Student: The target is a response regulatory domain-containing protein.

Target sequence: MPKTILIVEDDDLLRDLTAESLSSLYAVAMTCCANADEALHYLCNKEVPSLVMTDIHMPGSMDGLGLAHEIWRRWPTLPVILTSGDAVIDTGLLPARTAFLPKPWEISDLASLINKLVTLPPQVEA

Starting nanobody: AVQLQASGGGFVQPGGSLRLSCAASGFTISDYAMGWFRQAPGKEREFVSAILWLRGSTYYADSVKGRFTISRDNSKNTVYLQMNSLRAEDTATYYCAAIDEGILGSTYVLSAKYWGQGTQVTVSS

Structure prediction before any mutation:
């Protein structure tokens, strides 16, 4: 089975643009969810991804930080990247396998964090 | 040199149609998210439509959904915007752009790596 990245973002253009940008860098499958509730359902019922990237502020019964707490409890080795445009996160409270990426970010900054958290096959240019 | 050449603007009556074209040179659009933006006098430039490169998914501002259609022809290195059921509020200068993948993660601002020169669309009776 190929490795996967789970992307959780409620804005459909930004979510899909992120997925296509990462597909240009890594030879992995991208799975996308529009909210934290959908993402938790995926994690409970499908193969566990190699990495979860989630926006903190999303509508639904749970936000991205709530999703991260469930991941830390239930899948403690699963790396998480949290993103936010308006929150200040106390990074001293984050587990070692979780990183914070403030918006706006460049794809190179995201790739740098991914490479610190997990080893993924690079995309080979044709 | 990179160039995006937008054309197809003009004067049209309400309910009419126009098709905008944006031919690219100096780069290949097949590797870029491409978009259309517009700016009316005294207003900020606003997002109209985008088309992604891998799956070809399309996105539209709410104000144009159901009336406008973005498409691309990679063999001609060209992006199109079909505008139907035009209204007075569609009057603006329309710009095509290659969307900047280097700045992600903002729901409020999309920036462009390359911008075209604008083409004027005027909807008036």
């Amino acid at each position: 089975m190929p490795k996967t990245i789970l992307i959780v973002e409620d804005d459909d253009l930004l979510r899909d643009l992120t997925a296509e940008s990462l597909s240009s860098l890594y030879a992995v499958a991208m799975t996308c969810c529009a909210n934290a509730d959908e993402a938790l359902h995926y994690l409970c019922n499908k193969e566990v991804p190699s990495l979860v990237m989630t926006d903190i502020h999303m509508p639904g019964s749970m936000d991205g930080l709530g999703l991260a707490h469930e991941i830390w409890r239930r899948w403690p080795t699963l790396p998480v990247i949290l993103t936010s445009g308006d929150a200040v996160i106390d990074t001293g409270l984050l587990p070692a396998r979780t990183a914070f990426l403030p918006k706006p970010w460049e794809i190179s900054d995201l790739a740098s964090l991914i490479n610190k958290l997990v080893t993924l096959p690079p995309q080979v240019e044709a | 040199a990179v160039q995006l050449q937008a054309s197809g603007g003009g004067f049209v009556q309400p309910g009419g149609s126009l098709r905008l074209s944006c031919a690219a040179s100096g780069f290949t659009i097949s590797d870029y998210a491409m978009g259309w933006f517009r700016q009316a006098p005294g207003k900020e430039r606003e997002f109209v439509s985008a088309i992604l490169w891998l799956r070809g998914s399309t996105y539209y501002a709410d104000s144009v959904k159901g009336r406008f259609t973005i498409s691309r022809d990679n063999s001609k290195n060209t992006v199109y915007l079909q505008m139907n059921s035009l209204r007075a509020e569609d009057t603006a200068t329309y710009y095509c752009a290659a969307i900047d993948e280097g700045i992600l993660g903002s729901t409020y601002v999309l920036s462009a790596k390359y911008w075209g020169q604008g083409t004027q669309v005027t909807v008036s009776s």

Tutor: All structures and shifts in binding here are computed predictions, not measurements.

Student: What does R55→S + Y59→P do in the binder's CDR2?

Tutor: Predicted binding is about the same, so the starting design remains the current lead. Proline still touches target D12 and L13 but loses tyrosine's hydrogen bond to D16. New links may compensate: binder S57 and S55 hydrogen-bond to target D16 and E20, respectively, and binder K65 forms a salt bridge with target D12.

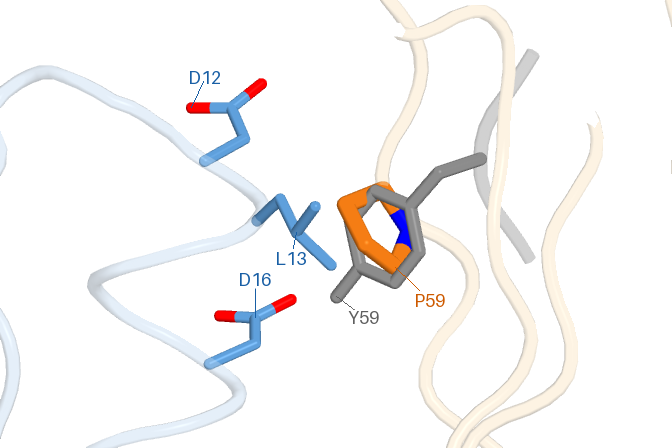
Y59→P beside target D12, L13 and D16, with the old side chain gray, the new one orange and target residues blue. Only one of the repeated predictions is pictured each time, with dashes for its possible hydrogen bonds; the text counts only contacts that most of the models share.

Student: And A33→S in CDR1 + W53→R in CDR2?

Tutor: This mutant is predicted to bind about as tightly, and is not kept. Tryptophan lies against target L17, E20 and S21, whereas arginine hydrogen-bonds to S24. Binder S33 only grazes the surface, and new CDR3 hydrogen bonds may offset the lost packing.

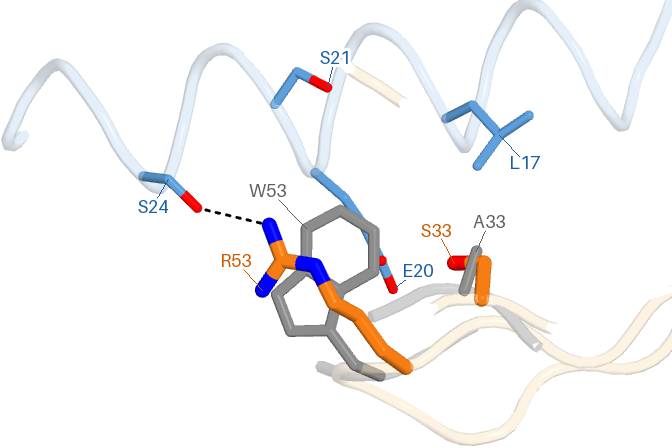
W53→R and A33→S near target L17, E20, S21 and S24.

Student: What about Y59→D + G102→L, which brings in CDR3?

Tutor: It is predicted to bind far more weakly, with no reliable placement on the target. Aspartate may be repelled by target D12 and D16, and leucine may not fit where glycine skims target W105, E106 and I107.

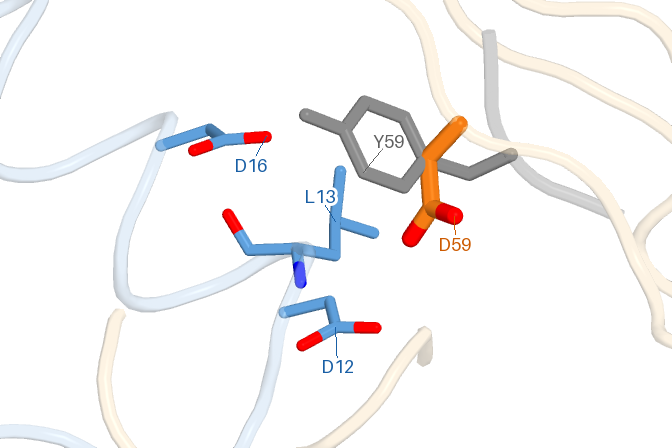
Y59→D with target D12, L13 and D16.

Student: How does W53→N + S106→W fare?

Tutor: The model has it binding far more weakly, again without a trustworthy pose. One change removes a ring from the target helix, and the other adds one where CDR3's small serine brushes target L14 and K103. Either could be responsible.

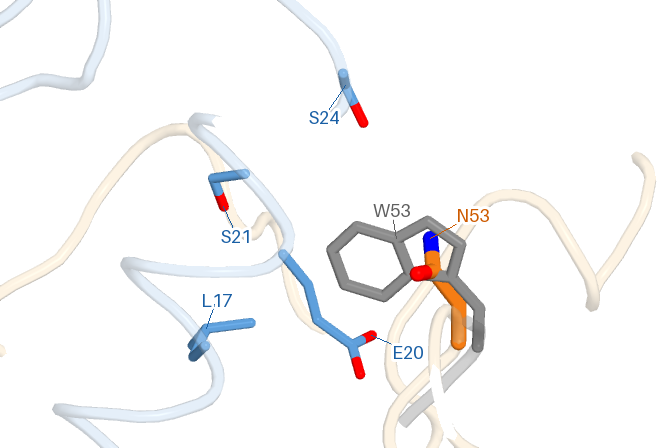
W53→N overlaid on the earlier design's pose, near target L17, E20 and S21.

Student: And L52→R + S106→W?

Tutor: This too is expected to bind far more weakly and cannot be placed confidently. Binder L52 nestles against target D16, L17 and E20, where arginine may fit poorly despite the nearby acids. Both mutants carrying S106→W fare badly, which casts suspicion on it without isolating it.

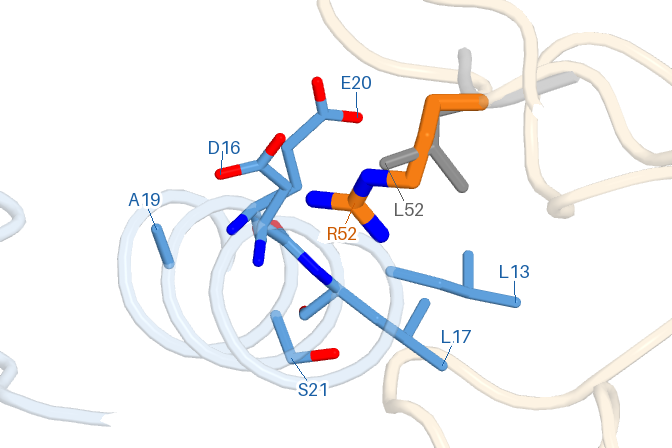
L52→R on the earlier design's pose, beside target D16, L17 and E20.

Student: What happens with W53→R + L104→F?

Tutor: It is predicted to bind more weakly. CDR3's L104 rests against target L17 and W105 and pairs with the latter's backbone, while phenylalanine only skims target P104 and W105. Arginine again reaches target S24. Since it was tolerated earlier, phenylalanine is the likelier cause.

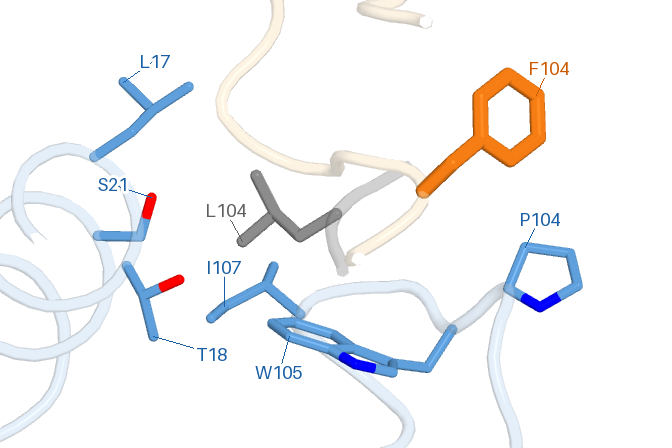
L104→F among target L17, P104 and W105.

Student: What about R55→K + G105→S?

Tutor: This mutant is predicted to bind more tightly and becomes the current lead. Lysine preserves the backbone hydrogen bond to target E20. In CDR3, glycine lightly touches target K103 and W105, and serine lightly touches L14 and K103. These small differences do not explain the gain.

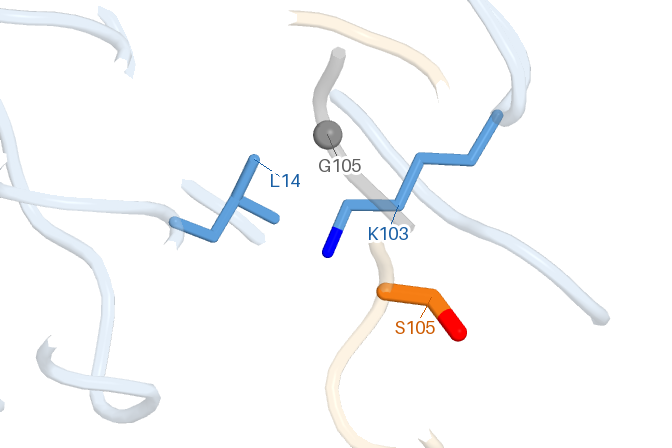
G105→S near target L14 and K103, with the old binder laid onto the new pose.

Student: From there, what does A50→D + L54→Y do?

Tutor: The prediction is that it binds far more weakly, with no dependable pose. In CDR2, A50 sits against target L13, so aspartate may bury a charge on a hydrophobic side chain. Tyrosine could also disturb the packing and backbone hydrogen bond that binder L54 makes with target E20.

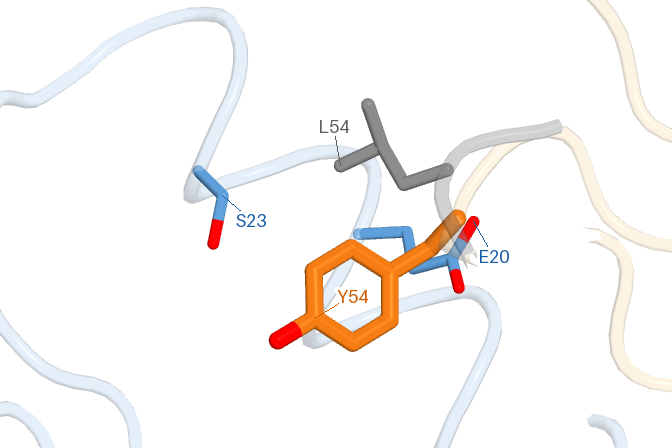
L54→Y on the earlier design's pose, near target E20 and S23.

Student: And W53→N + Y59→N?

Tutor: It is predicted to bind more tightly, so both changes join the current lead. N53 gives up tryptophan's packing but keeps the backbone hydrogen bond to target E20. N59 still touches target L13 and hydrogen-bonds to D16, but leaves D12, which forms a salt bridge with the binder's framework K65. The smaller side chain may make room for that pairing. Binder E101 also settles against target E20, despite their like charges.

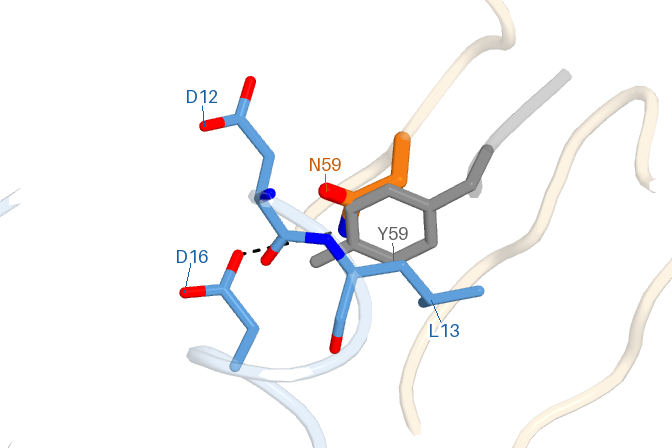
Y59→N beside target D12, L13 and D16.

Student: How about N59→Y + L104→F?

Tutor: Against the new lead, it is predicted to bind far more weakly. Tyrosine regains target D12, but the salt bridge disappears, as do the backbone bonds from binder N53 and K55 to target E20. Phenylalanine keeps leucine's packing partners, yet its backbone bond moves from target I107 to W105, suggesting a shifted loop.

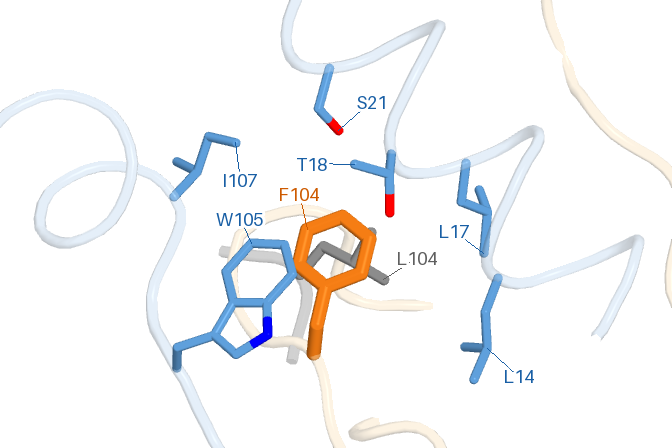
L104→F near target L17, T18, W105 and I107, with the old binder on the new pose.

Student: And E101→P + L104→F, both in CDR3?

Tutor: The model expects it to bind far more weakly. Glutamate lies along target L17, E20 and S21, with a backbone bond to S21, which proline hardly reaches. Proline lacks a backbone NH and restricts loop shape, and either may matter. Phenylalanine again pairs with target W105, while binder S105 loses its bond there.

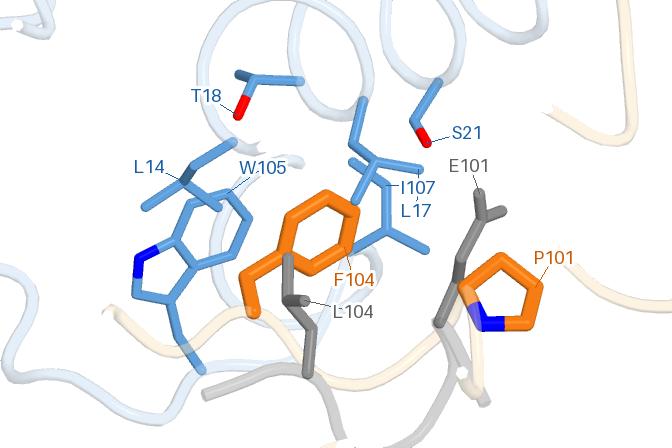
L104→F and E101→P near target L17, S21 and W105, with the old binder on the new pose.

Student: What does N53→R + S105→G give?

Tutor: A mutant predicted to bind more weakly. Arginine adds a hydrogen bond to target S24, but glycine lacks the hydroxyl that bonds to target W105's backbone in the current lead. Binder S106 also loses its backbone pairing there, so S105 may help align the loop.

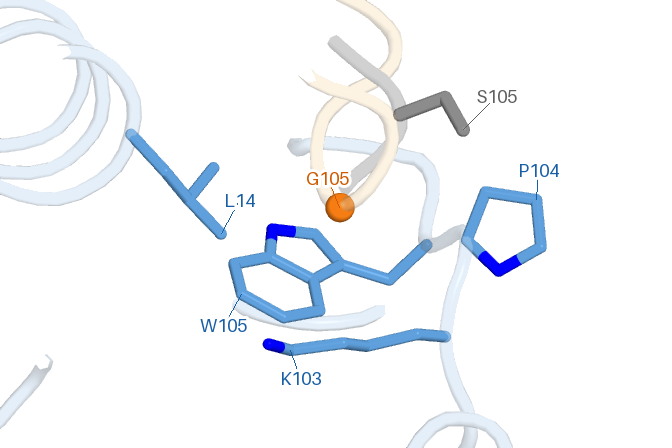
S105→G beside target K103, P104 and W105, with the old binder on the new pose.

Student: And N59→S + E101→V?

Tutor: It is expected to bind more weakly. Serine still touches target L13 but loses the hydrogen bond to D16, perhaps being too short. Valine removes the like charge near target E20 but gives up contact with L17. Either loss could outweigh the relief from repulsion.

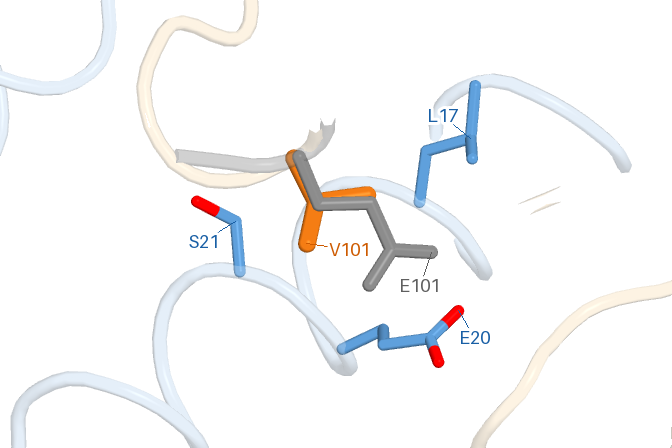
E101→V with target L17, E20 and S21.

Student: What about E101→H + I103→M?

Tutor: This pair is also modelled as binding more weakly. Histidine holds on to target S21 but loses L17 and E20. Methionine, like isoleucine, only grazes target I107, so the lost packing at binder position 101 seems the better explanation.

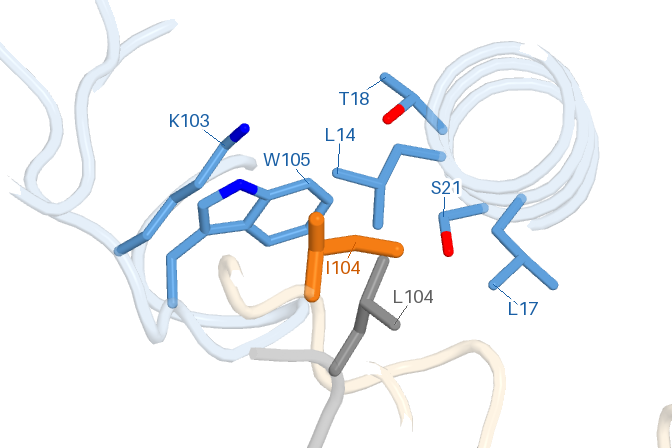
L104→I near target L17, T18, S21 and W105, with the old binder on the new pose.

Student: Still working from the current lead, there is also L52→T + L104→I, which comes just before E101→H + I103→M in the series. How does it fare?

Tutor: It is predicted to bind far more weakly. Threonine hydrogen-bonds to target E20 but abandons leucine's packing against D16 and L17. Isoleucine loses target T18 and S21, and binder S105 and S106 lose hydrogen bonds to target W105's backbone. Both replacements branch closer to the backbone than leucine, so shape may matter as well as hydrophobicity.

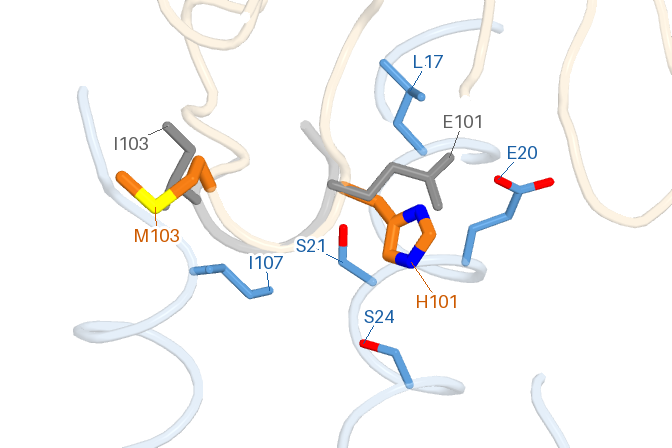
E101→H and I103→M near target L17, E20, S21 and I107.

Student: How does N53→D + G102→T do?

Tutor: It is computed to bind far more weakly, with no convincing placement. Aspartate puts a negative charge near target E20, and threonine adds bulk where glycine skims target I107. Both mutants replacing binder G102 fare badly, hinting that it provides space or flexibility, though each also adds an acid.

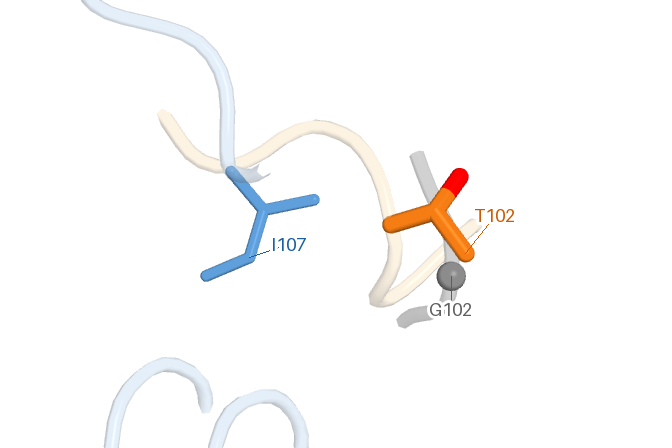
G102→T on the earlier design's pose, beside target I107.

Student: And E101→K + Y108→N?

Tutor: The prediction has it binding far more weakly. Lysine turns the like-charge contact with target E20 into a salt bridge but loses S21. Meanwhile, CDR3's Y108 covers target L13, L14 and L17, whereas asparagine makes no lasting contact. Uncovering that hydrophobic patch may cost more than the salt bridge returns.

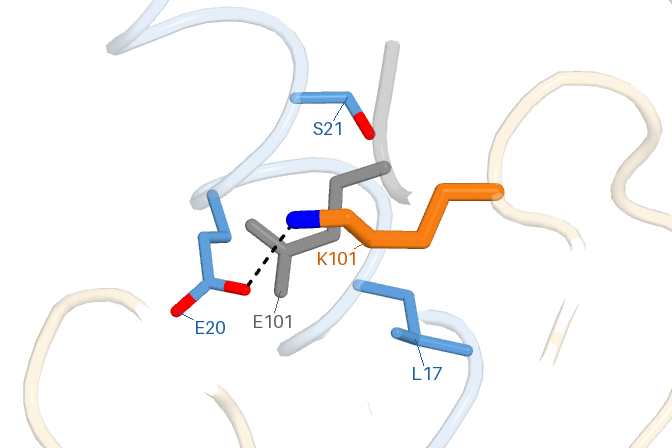
E101→K beside target L17, E20 and S21.

Student: What about K55→R + N59→Y?

Tutor: Restoring these starting residues is predicted to make it bind far more weakly. Tyrosine again touches target D12 while binder K65's salt bridge vanishes, and binder positions 53 and 55 lose their backbone bonds to target E20. The same losses accompany the other N59→Y mutant, suggesting that tyrosine unsettles this version of CDR2.

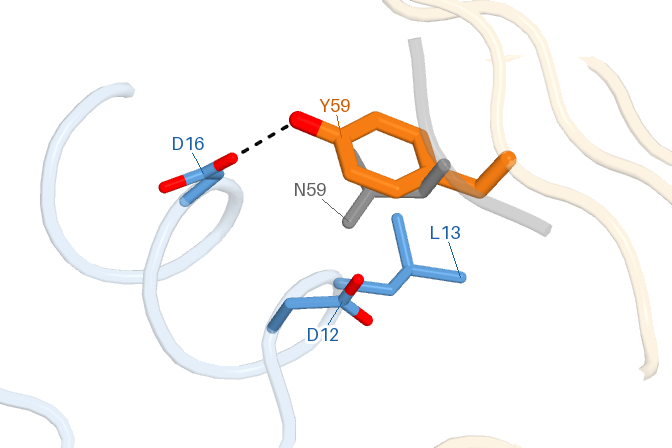
N59→Y with target D12, L13 and D16.

Student: Which design is best overall?

Tutor: The current lead, carrying W53→N + R55→K + Y59→N + G105→S. It is predicted to bind far more tightly than the start, with moderate confidence in its interface.

Final sequence: AVQLQASGGGFVQPGGSLRLSCAASGFTISDYAMGWFRQAPGKEREFVSAILNLKGSTNYADSVKGRFTISRDNSKNTVYLQMNSLRAEDTATYYCAAIDEGILSSTYVLSAKYWGQGTQVTVSS

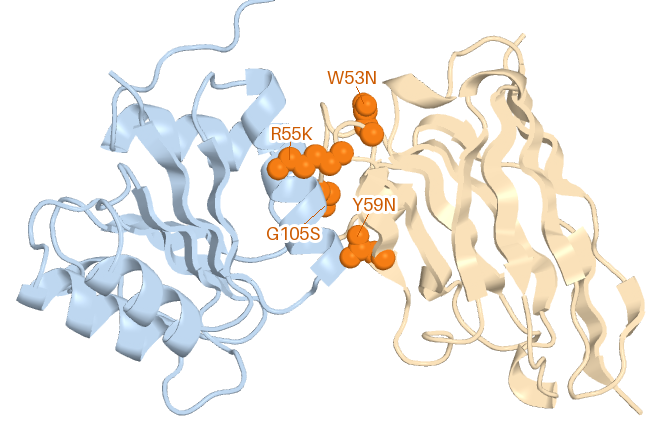
The whole final complex, with the target pale blue, the binder pale orange and side chains that differ from the start as orange spheres.

Student: So what does this target want from a binder?

Tutor: The predictions favor hydrophobic cover for target L13, L14 and L17, supplied by binder F47, A50, L52, L104 and Y108. The target's acids take polar partners: binder K65 for D12, a compact N59 for D16, and the backbone of N53, L54 and K55 for E20. In CDR3, they favor E101 against the target helix, serines at 105 and 106 bonding to target W105's backbone, and leucine at 104 pairing with target I107's backbone.

They disfavor aspartate at binder 50, 53 or 59, a return to tyrosine at 59, added bulk at 102 or 106, and replacing L52, E101, L104 or Y108. Every mutant carries two changes, so each of these single-position preferences remains an inference.